# Substitutions in a minibinder against a Photobacterium zinc-binding protein

The starting design is a 93-residue minibinder with four helices. It rests its first and fourth helices against the target, a zinc-binding domain-containing protein from Photobacterium.

Target sequence: MSAVVNPYALTDKRLAQGMATGIFAITELGLEKKCTMCGDWYPFDDEFYQSYFIKAKNRHQVKAECKACCIERYRNHLRKKPQ

Starting design: SLSEAEKLELRTMLRKGVRAHFKVGSNADKKRDRSTDFMQMFREEVERFGGSERRLRIVDKYMAQIEKADTAHEIPRIFREFALEMFRVIAQD

This is the structural model for those sequences.
Amino acid sequence: MSAVVNPYALTDKRLAQGMATGIFAITELGLEKKCTMCGDWYPFDDEFYQSYFIKAKNRHQVKAECKACCIERYRNHLRKKPQ
Amino acid sequence: SLSEAEKLELRTMLRKGVRAHFKVGSNADKKRDRSTDFMQMFREEVERFGGSERRLRIVDKYMAQIEKADTAHEIPRIFREFALEMFRVIAQD
Repeated sequence: MSAVVNPYALTDKRLAQGMATGIFAITELGLEKKCTMCGDWYPFDDEFYQSYFIKAKNRHQVKAECKACCIERYRNHLRKKPQ
Repeated sequence: SLSEAEKLELRTMLRKGVRAHFKVGSNADKKRDRSTDFMQMFREEVERFGGSERRLRIVDKYMAQIEKADTAHEIPRIFREFALEMFRVIAQD
């Protein structure tokens, strides 16, 4: 845990809770998050997840679904229903 | 056996490969082609570094899974699984 890049500045408590519940993992790819839509793992950073900073809470809020799933859901909504 | 420099090179290729496969808006065919191209290139590097049968088998196993994948989200998942298995095998060398 100590050498992992943490771009959203998650607290140690939140990281530990997420790892215990299977939401976060540390792998050779670094800190990863499980996408709630597809269930797949991606690096937990702005390349794979959309985030924004909330000044009132002094923390990032990160979408639960990866960017790829967000885009695919939007495209399916415009074209046809998911199966 | 792999030198530390060779291990670093292969691990770096794998990390870049995983990130390159997640391009917003790319369809399954483009992702499949990109993954196949990467795996062929990676296979050549494994051969250049001594041609480990175990590592070559892993490449071929996951290339077959990529060829069967139908959706754009499956391909990054399969590629990630390939990369993680390869990381483990490289570490055991």

On binder helix 1, Arg15 pairs with target Glu28, and Arg19 with target Asp45 and Glu47. Binder Val18 touches target Leu29, while binder Phe22 lies against target Tyr42 and Phe48. From helix 4, Arg77 meets target Asp40, Arg80 pairs with target Glu32, and Leu84 and Phe87 gather around target Leu29.

All structures and binding outcomes here are computed, with no affinity measurements behind them. Each design is made from and compared with the current lead, the best design up to that point.

## Q65A, E67L and P76W

What happens when P76W on helix 4 joins Q65A and E67L on helix 3? The design is a better predicted binder and becomes the current lead.

Binder Pro76 only grazes target Tyr42, whereas Trp76 lies against that ring and hydrogen-bonds to the backbone of target Trp41. Binder His73 also gains contact with target Cys38. Positions 65 and 67 stay off the interface, so tryptophan is the likeliest contributor, though it is not tested alone.

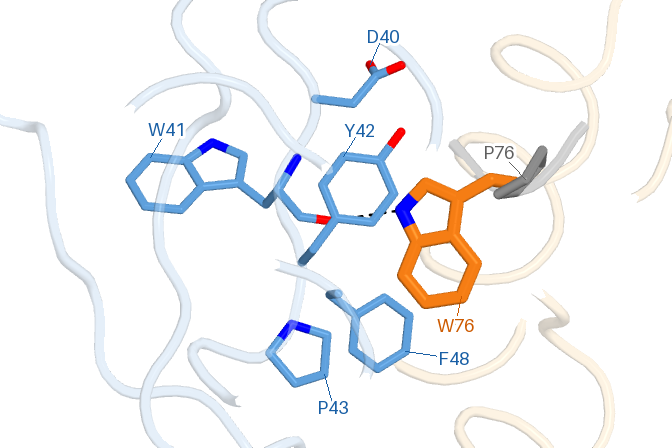
P76W, with the old side chain gray, the new one orange, and target Asp40, Trp41, Tyr42, Pro43 and Phe48 blue. Only one of the repeated predictions is pictured each time, with dashes for its possible hydrogen bonds; the text goes by what most predictions agree on, which may be fewer bonds.

## R15Y, R19H and H73F

How does the binder fare with R15Y and R19H on helix 1 and H73F on helix 4? Predicted affinity is far lower, and the current lead stays.

The design has no reliable pose. In the current lead, the arginines pair with target Glu28, Asp45 and Glu47, and binder His73 hydrogen-bonds to target Tyr42 and Glu72. Removing positive charge and hydrogen-bonding groups plausibly suits this acidic surface poorly.

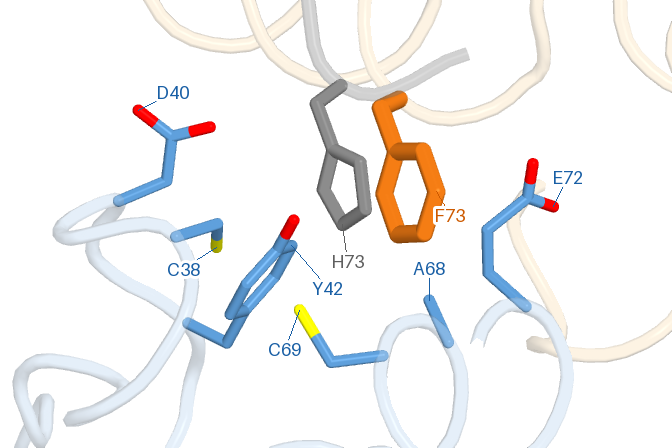
H73F beside target Cys38, Asp40, Tyr42 and Glu72.

## R11Q, V46I, W76F and F87H

What do R11Q, V46I, W76F and F87H do together? They are predicted to weaken binding and are dropped.

On helix 4, Phe76 still touches target Tyr42 but has no side-chain donor for the target Trp41 backbone, and binder His87 loses target Leu29. Target Glu28 loses its salt bridges to binder positions 11 and 15, although binder Arg88 steps in. Any of these losses could matter; position 46 stays off the interface.

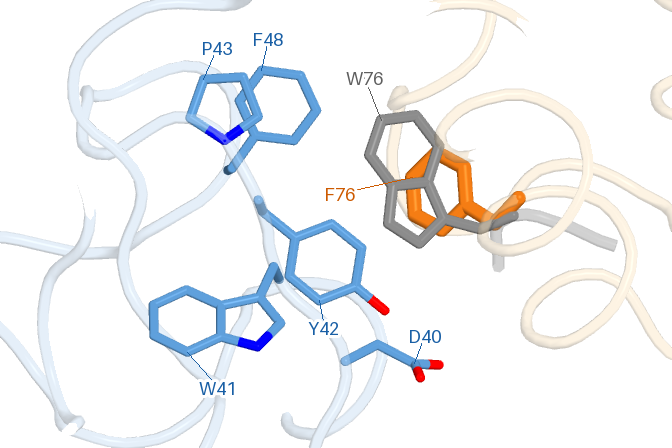
W76F near target Trp41, Tyr42 and Phe48.

## H21L, R34V, R57A and F87M

What follows from H21L, R34V, R57A and F87M, one on each helix? Predicted affinity is much higher, and this design becomes the current lead.

Binder Met87 touches target Glu28 and Leu29, as phenylalanine does, and the other three positions make no lasting target contact. Elsewhere, binder Phe22 reaches target Lys67, and binder Leu84 and Arg88 meet target Glu28, which loses its salt bridge to binder Arg15. These modest shifts do not explain so large a gain, and no one substitution can take the credit.

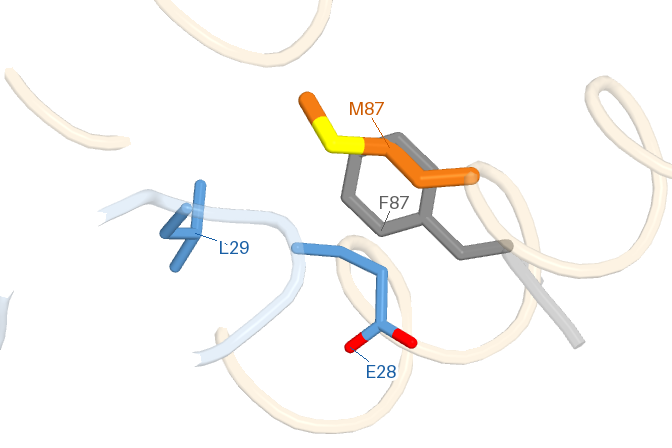
F87M next to target Glu28 and Leu29.

## R48K

Does R48K on helix 2 make a difference? Predicted affinity is essentially unchanged, so the current lead keeps Arg48. Both side chains are positive, and neither engages the target steadily.

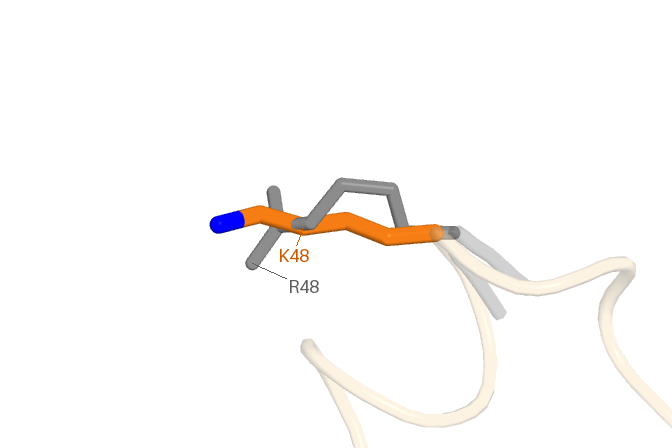
R48K, with no target residue near enough to be drawn.

## R15E, R77Y and R88N

Where do R15E on helix 1 and R77Y and R88N on helix 4 leave the design? It is a poorer predicted binder and is set aside.

Binder Arg77 and Arg88 form salt bridges with target Asp40 and Glu28 respectively, and their neutral replacements only brush those acids. Binder Trp76 also loses its hydrogen bond, while Glu15 holds no target contact. New salt bridges from binder Arg11 and Lys23 apparently fall short of compensating.

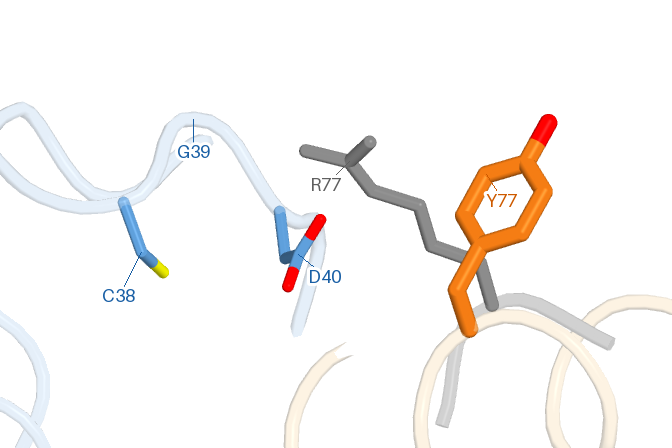
R77Y beside target Cys38, Gly39 and Asp40.

## V18P, F22V and R80E

What is the effect of V18P and F22V on helix 1 with R80E on helix 4? The set is predicted to weaken binding greatly and is not kept.

No dependable pose emerges, so any explanation rests on the old contacts. Proline may distort the helix beside target Leu29, valine is probably too small to span target Tyr42 and Phe48, and binder Glu80 would face a like charge in target Glu32.

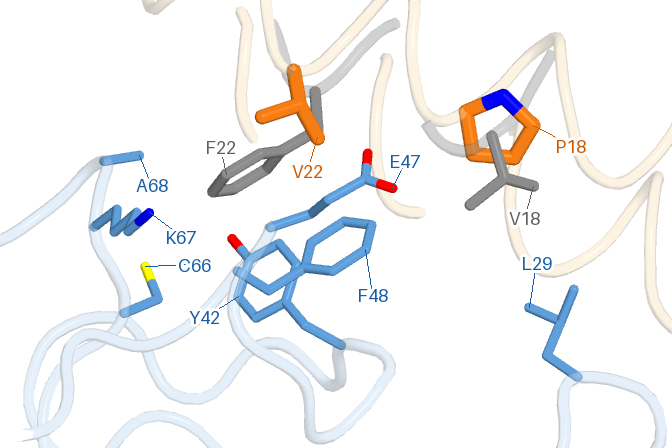
F22V and V18P laid onto the earlier design's pose, with target Leu29, Tyr42, Phe48 and Ala68.

## R19I, F22Y and W76Y

How do R19I, F22Y and W76Y compare with the current lead? Predicted binding is about the same, and the substitutions are not carried forward.

Binder Tyr76 keeps tryptophan's contacts, including the hydrogen bond to target Trp41. Binder Tyr22 stays against the target's aromatic rings and adds hydrogen bonds to the backbone of target Lys67 and Ala68. Binder Ile19 still touches target Glu47 and Phe48 but cannot form salt bridges. Gains and losses may cancel here.

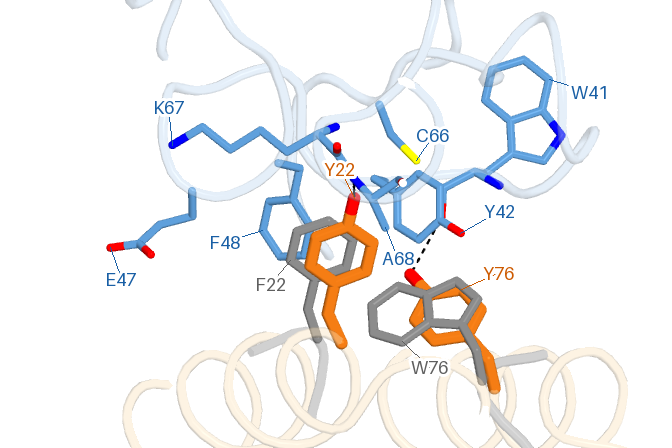
F22Y and W76Y among target Trp41, Tyr42, Phe48, Lys67 and Ala68.

## F22L

What does F22L on helix 1 do alone? It gives a much poorer predicted binder, so Phe22 stays.

The phenylalanine ring reaches from target Tyr42 and Phe48 across to target Cys66, Lys67 and Ala68. Leucine keeps the aromatic neighbours and adds target Pro43, but loses the far side. Binder Arg77 and Arg88 lose contacts too. Being hydrophobic seems insufficient here without the breadth of a ring.

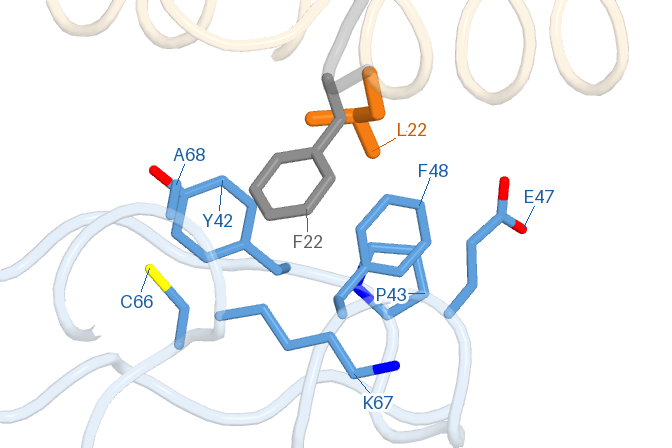
F22L with target Tyr42, Pro43, Phe48, Cys66, Lys67 and Ala68.

## V18Y, W76R and M87L

What comes of combining V18Y, W76R and M87L? Predicted affinity falls steeply, and the current lead is retained.

Binder Arg76 hydrogen-bonds to target Tyr42 but gives up target Asp40 and the Trp41 backbone. Binder Tyr18 gains a bond to that backbone and touches target Pro43 and Phe48, while binder Leu87 keeps methionine's neighbours. The contacts alone do not explain the drop; losing the aromatic ring at 76 or crowding at 18 could contribute.

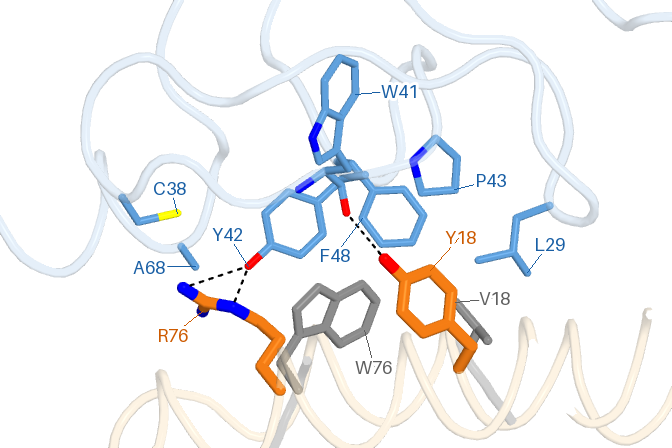
V18Y and W76R near target Leu29, Trp41, Tyr42, Pro43 and Phe48.

## F22L, R77K and R88H

How does F22L behave alongside R77K and R88H? This design is a far poorer predicted binder and is discarded.

Binder Leu22 now touches only target Pro43 and Phe48, and binder His88 lets go of target Glu28. Binder Lys77 preserves the salt bridge to target Asp40. Since F22L is very costly alone, the result says little against lysine.

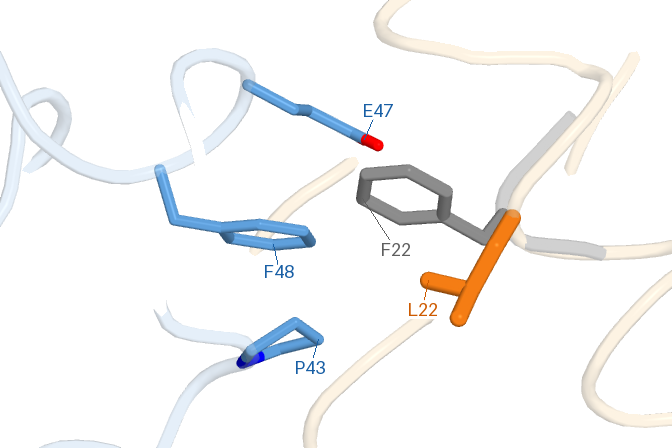
F22L with the old binder laid onto the new pose, beside target Pro43, Glu47 and Phe48.

## R77Y

What happens with R77Y by itself? The substitution is predicted to weaken binding sharply, and Arg77 remains.

Tyrosine loses the salt bridge to target Asp40 and finds no other steady partner, while binder His73 parts from target Cys38. This suggests that the charge pair helps hold helix 4 in place. The milder loss when R15E and R88N accompany it shows that costs need not simply add.

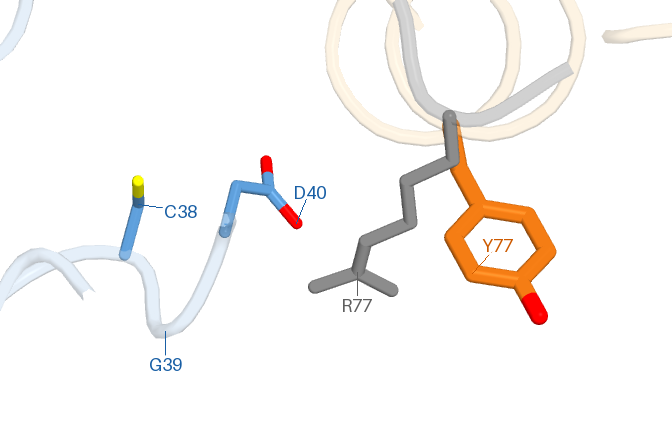
R77Y with target Cys38, Gly39 and Asp40.

## R19F

How does R19F on helix 1 affect the design? Predicted affinity is lower, so Arg19 is kept.

Phenylalanine still lies against target Glu47 and Phe48, but the salt bridges to target Asp45 and Glu47 disappear, and binder Arg77 sits less closely on target Asp40. Charge probably helps at position 19, although the level result with R19I, F22Y and W76Y suggests that it is not indispensable.

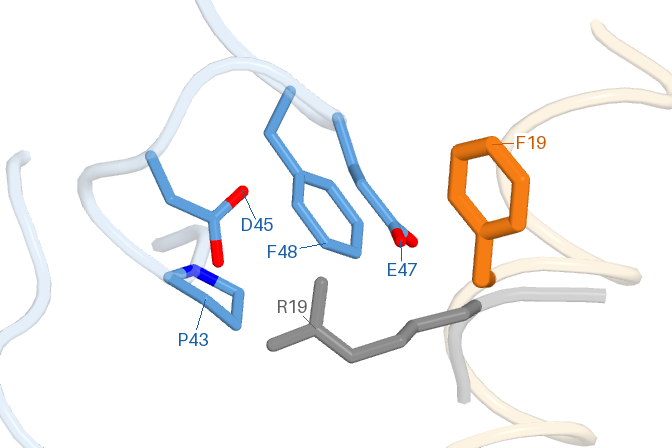
R19F near target Pro43, Asp45, Glu47 and Phe48.

## R19Y, R77L, L84D and R88K

What results from R19Y on helix 1 with R77L, L84D and R88K on helix 4? Predicted binding is much weaker, and none is kept.

The design cannot be placed on the target with confidence. It removes the charges that pair with target Asp40, Asp45 and Glu47, and binder Asp84 would put an acid beside target Glu28 and the hydrophobic Leu29. Both changes look unfavorable, but their shares cannot be separated.

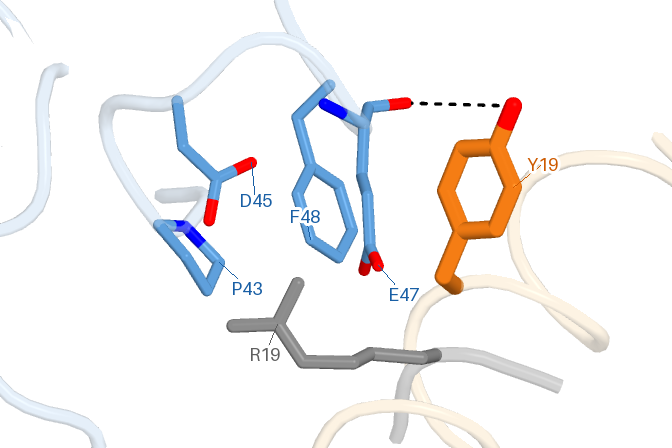
R19Y beside target Pro43, Asp45, Glu47 and Phe48.

## R77M

What does R77M on helix 4 change? The design is a poorer predicted binder, leaving the current lead in place.

Methionine is long and flexible like arginine, but it is uncharged and only skims target Asp40. Binder His73 loses target Cys38, and binder Trp76 loses its bond to the target Trp41 backbone. Together with R77Y, this points to a need for positive charge as well as reach.

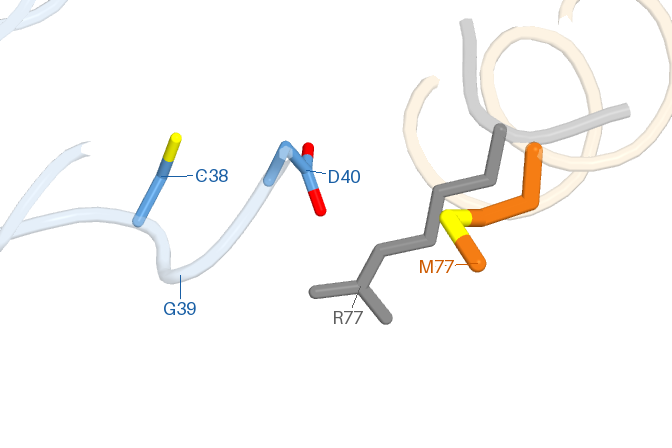
R77M next to target Cys38, Gly39 and Asp40.

## K23R, W76R and R88L

How do K23R on helix 1 and W76R and R88L on helix 4 fare? They are predicted to weaken binding substantially and are dropped.

Binder Arg76 bonds to target Tyr42 in place of the Trp41 backbone. The salt bridges from binder positions 77 and 88 to target Asp40 and Glu28 also vanish. Binder Arg23 and Arg15 gain pairings with target Glu47 and Glu28, which apparently cannot offset the losses on helix 4.

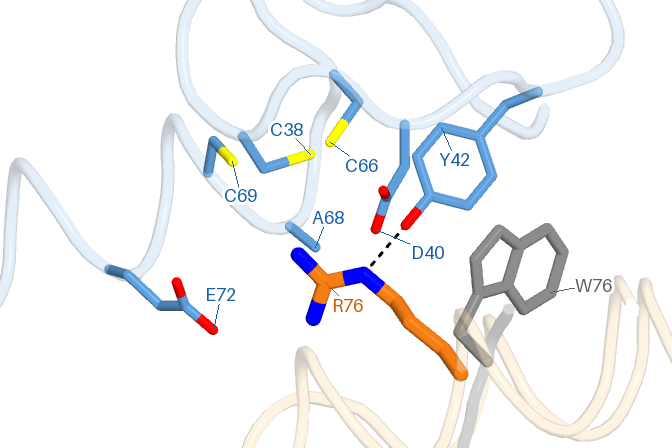
W76R among target Cys38, Asp40, Tyr42 and Glu72.

## S26L

What does S26L do in the loop after helix 1? It is predicted to strengthen binding, and the design becomes the current lead.

Binder Ser26 only grazes target Glu72 and Arg75. Leucine settles against Ala68 and Glu72 on a target helix. As the only substitution, it earns the credit, probably because its larger nonpolar side chain extends the patch covered by binder Phe22.

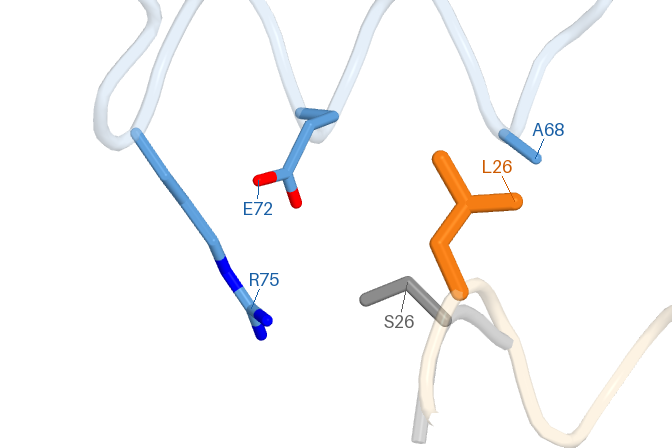
S26L beside target Ala68, Glu72 and Arg75.

## L26A, A28I and W76R

What happens when L26A, A28I and W76R come together? Predicted affinity is far lower, and the current lead stands.

Binder Ala26 no longer reaches target Ala68, and binder Ile28 on helix 2 stays off the interface. Binder Arg76 gains a salt bridge to target Glu72 but loses the Trp41 backbone, while binder Arg77 and Arg88 lose their salt bridges. Both the smaller loop residue and the missing tryptophan may contribute.

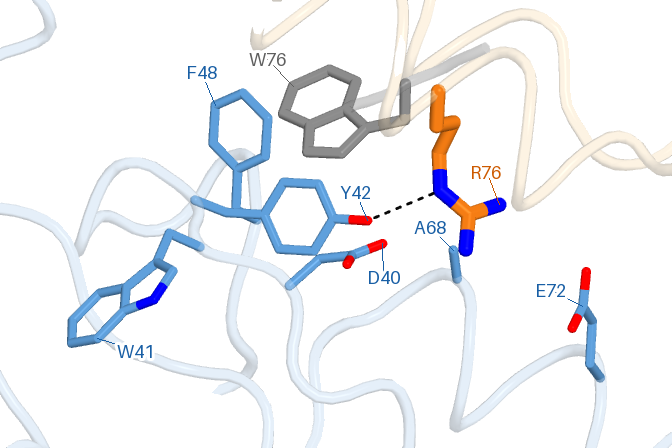
W76R with target Asp40, Trp41, Tyr42 and Glu72.

## R19Y, F22M, L26V and W76R

Where do R19Y, F22M, L26V and W76R take the design? It is a much poorer predicted binder and is not adopted.

Binder Tyr19 forms no salt bridges, though binder Arg15 takes over target Asp45 and Glu47. Binder Met22 loses target Lys67, and binder Val26 has no lasting contact. Binder Arg76 keeps tryptophan's contacts here, including the bond to target Trp41, so that bond alone does not preserve predicted affinity.

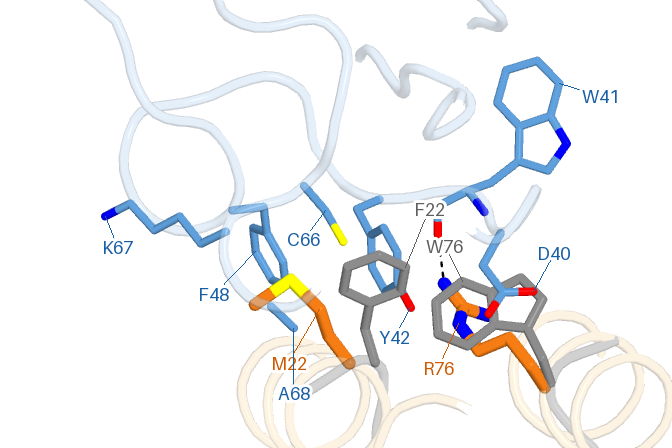
F22M and W76R with the old binder laid onto the new pose, near target Trp41, Tyr42, Phe48 and Lys67.

## The resulting design

The best design overall is the one that introduces S26L. It also carries H21L, R34V, R57A, Q65A, E67L, P76W and F87M, and its predicted affinity is far higher than that of the starting design.

Final sequence: SLSEAEKLELRTMLRKGVRALFKVGLNADKKRDVSTDFMQMFREEVERFGGSERRLAIVDKYMAAILKADTAHEIWRIFREFALEMMRVIAQD

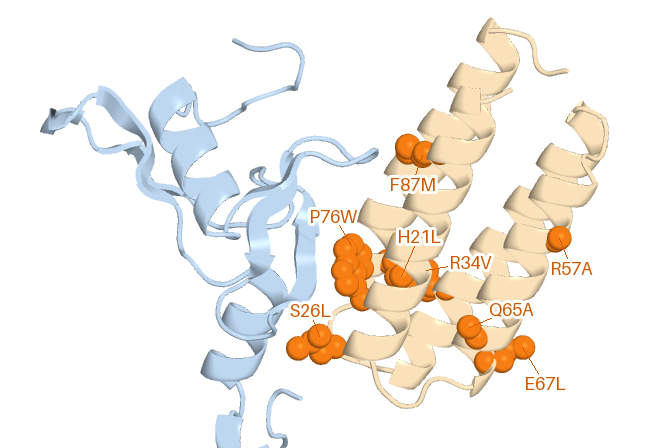
The whole final complex, with the target pale blue, the binder pale orange and side chains that differ from the start as orange spheres.

## What this target wants from a binder

The predictions favor an aromatic centre surrounded by positive charges. At binder position 22, phenylalanine spans target Tyr42, Phe48 and Cys66 to Ala68. At 76, tryptophan covers target Tyr42 and hydrogen-bonds to the Trp41 backbone. Tyrosine appears tolerated at both, on the evidence of one combined design. Binder Leu26 extends the nonpolar contact onto the target helix, while binder Val18, Leu84 and Met87 cover the target loop at Glu28 and Leu29.

Around this centre, the predictions favor arginine at binder position 77, facing target Asp40, and at 19, facing target Asp45 and Glu47. Binder Arg80 and Arg88 pair with target Glu32 and Glu28, and binder His73 hydrogen-bonds to target Asp40, though none of these three is tested alone.

The clearest things to avoid are leucine in place of the ring at 22 and a neutral residue at 77. Every design with arginine at 76 is also a much poorer predicted binder, though always alongside other substitutions. New salt bridges elsewhere repeatedly fail to restore predicted affinity once these central contacts are disturbed.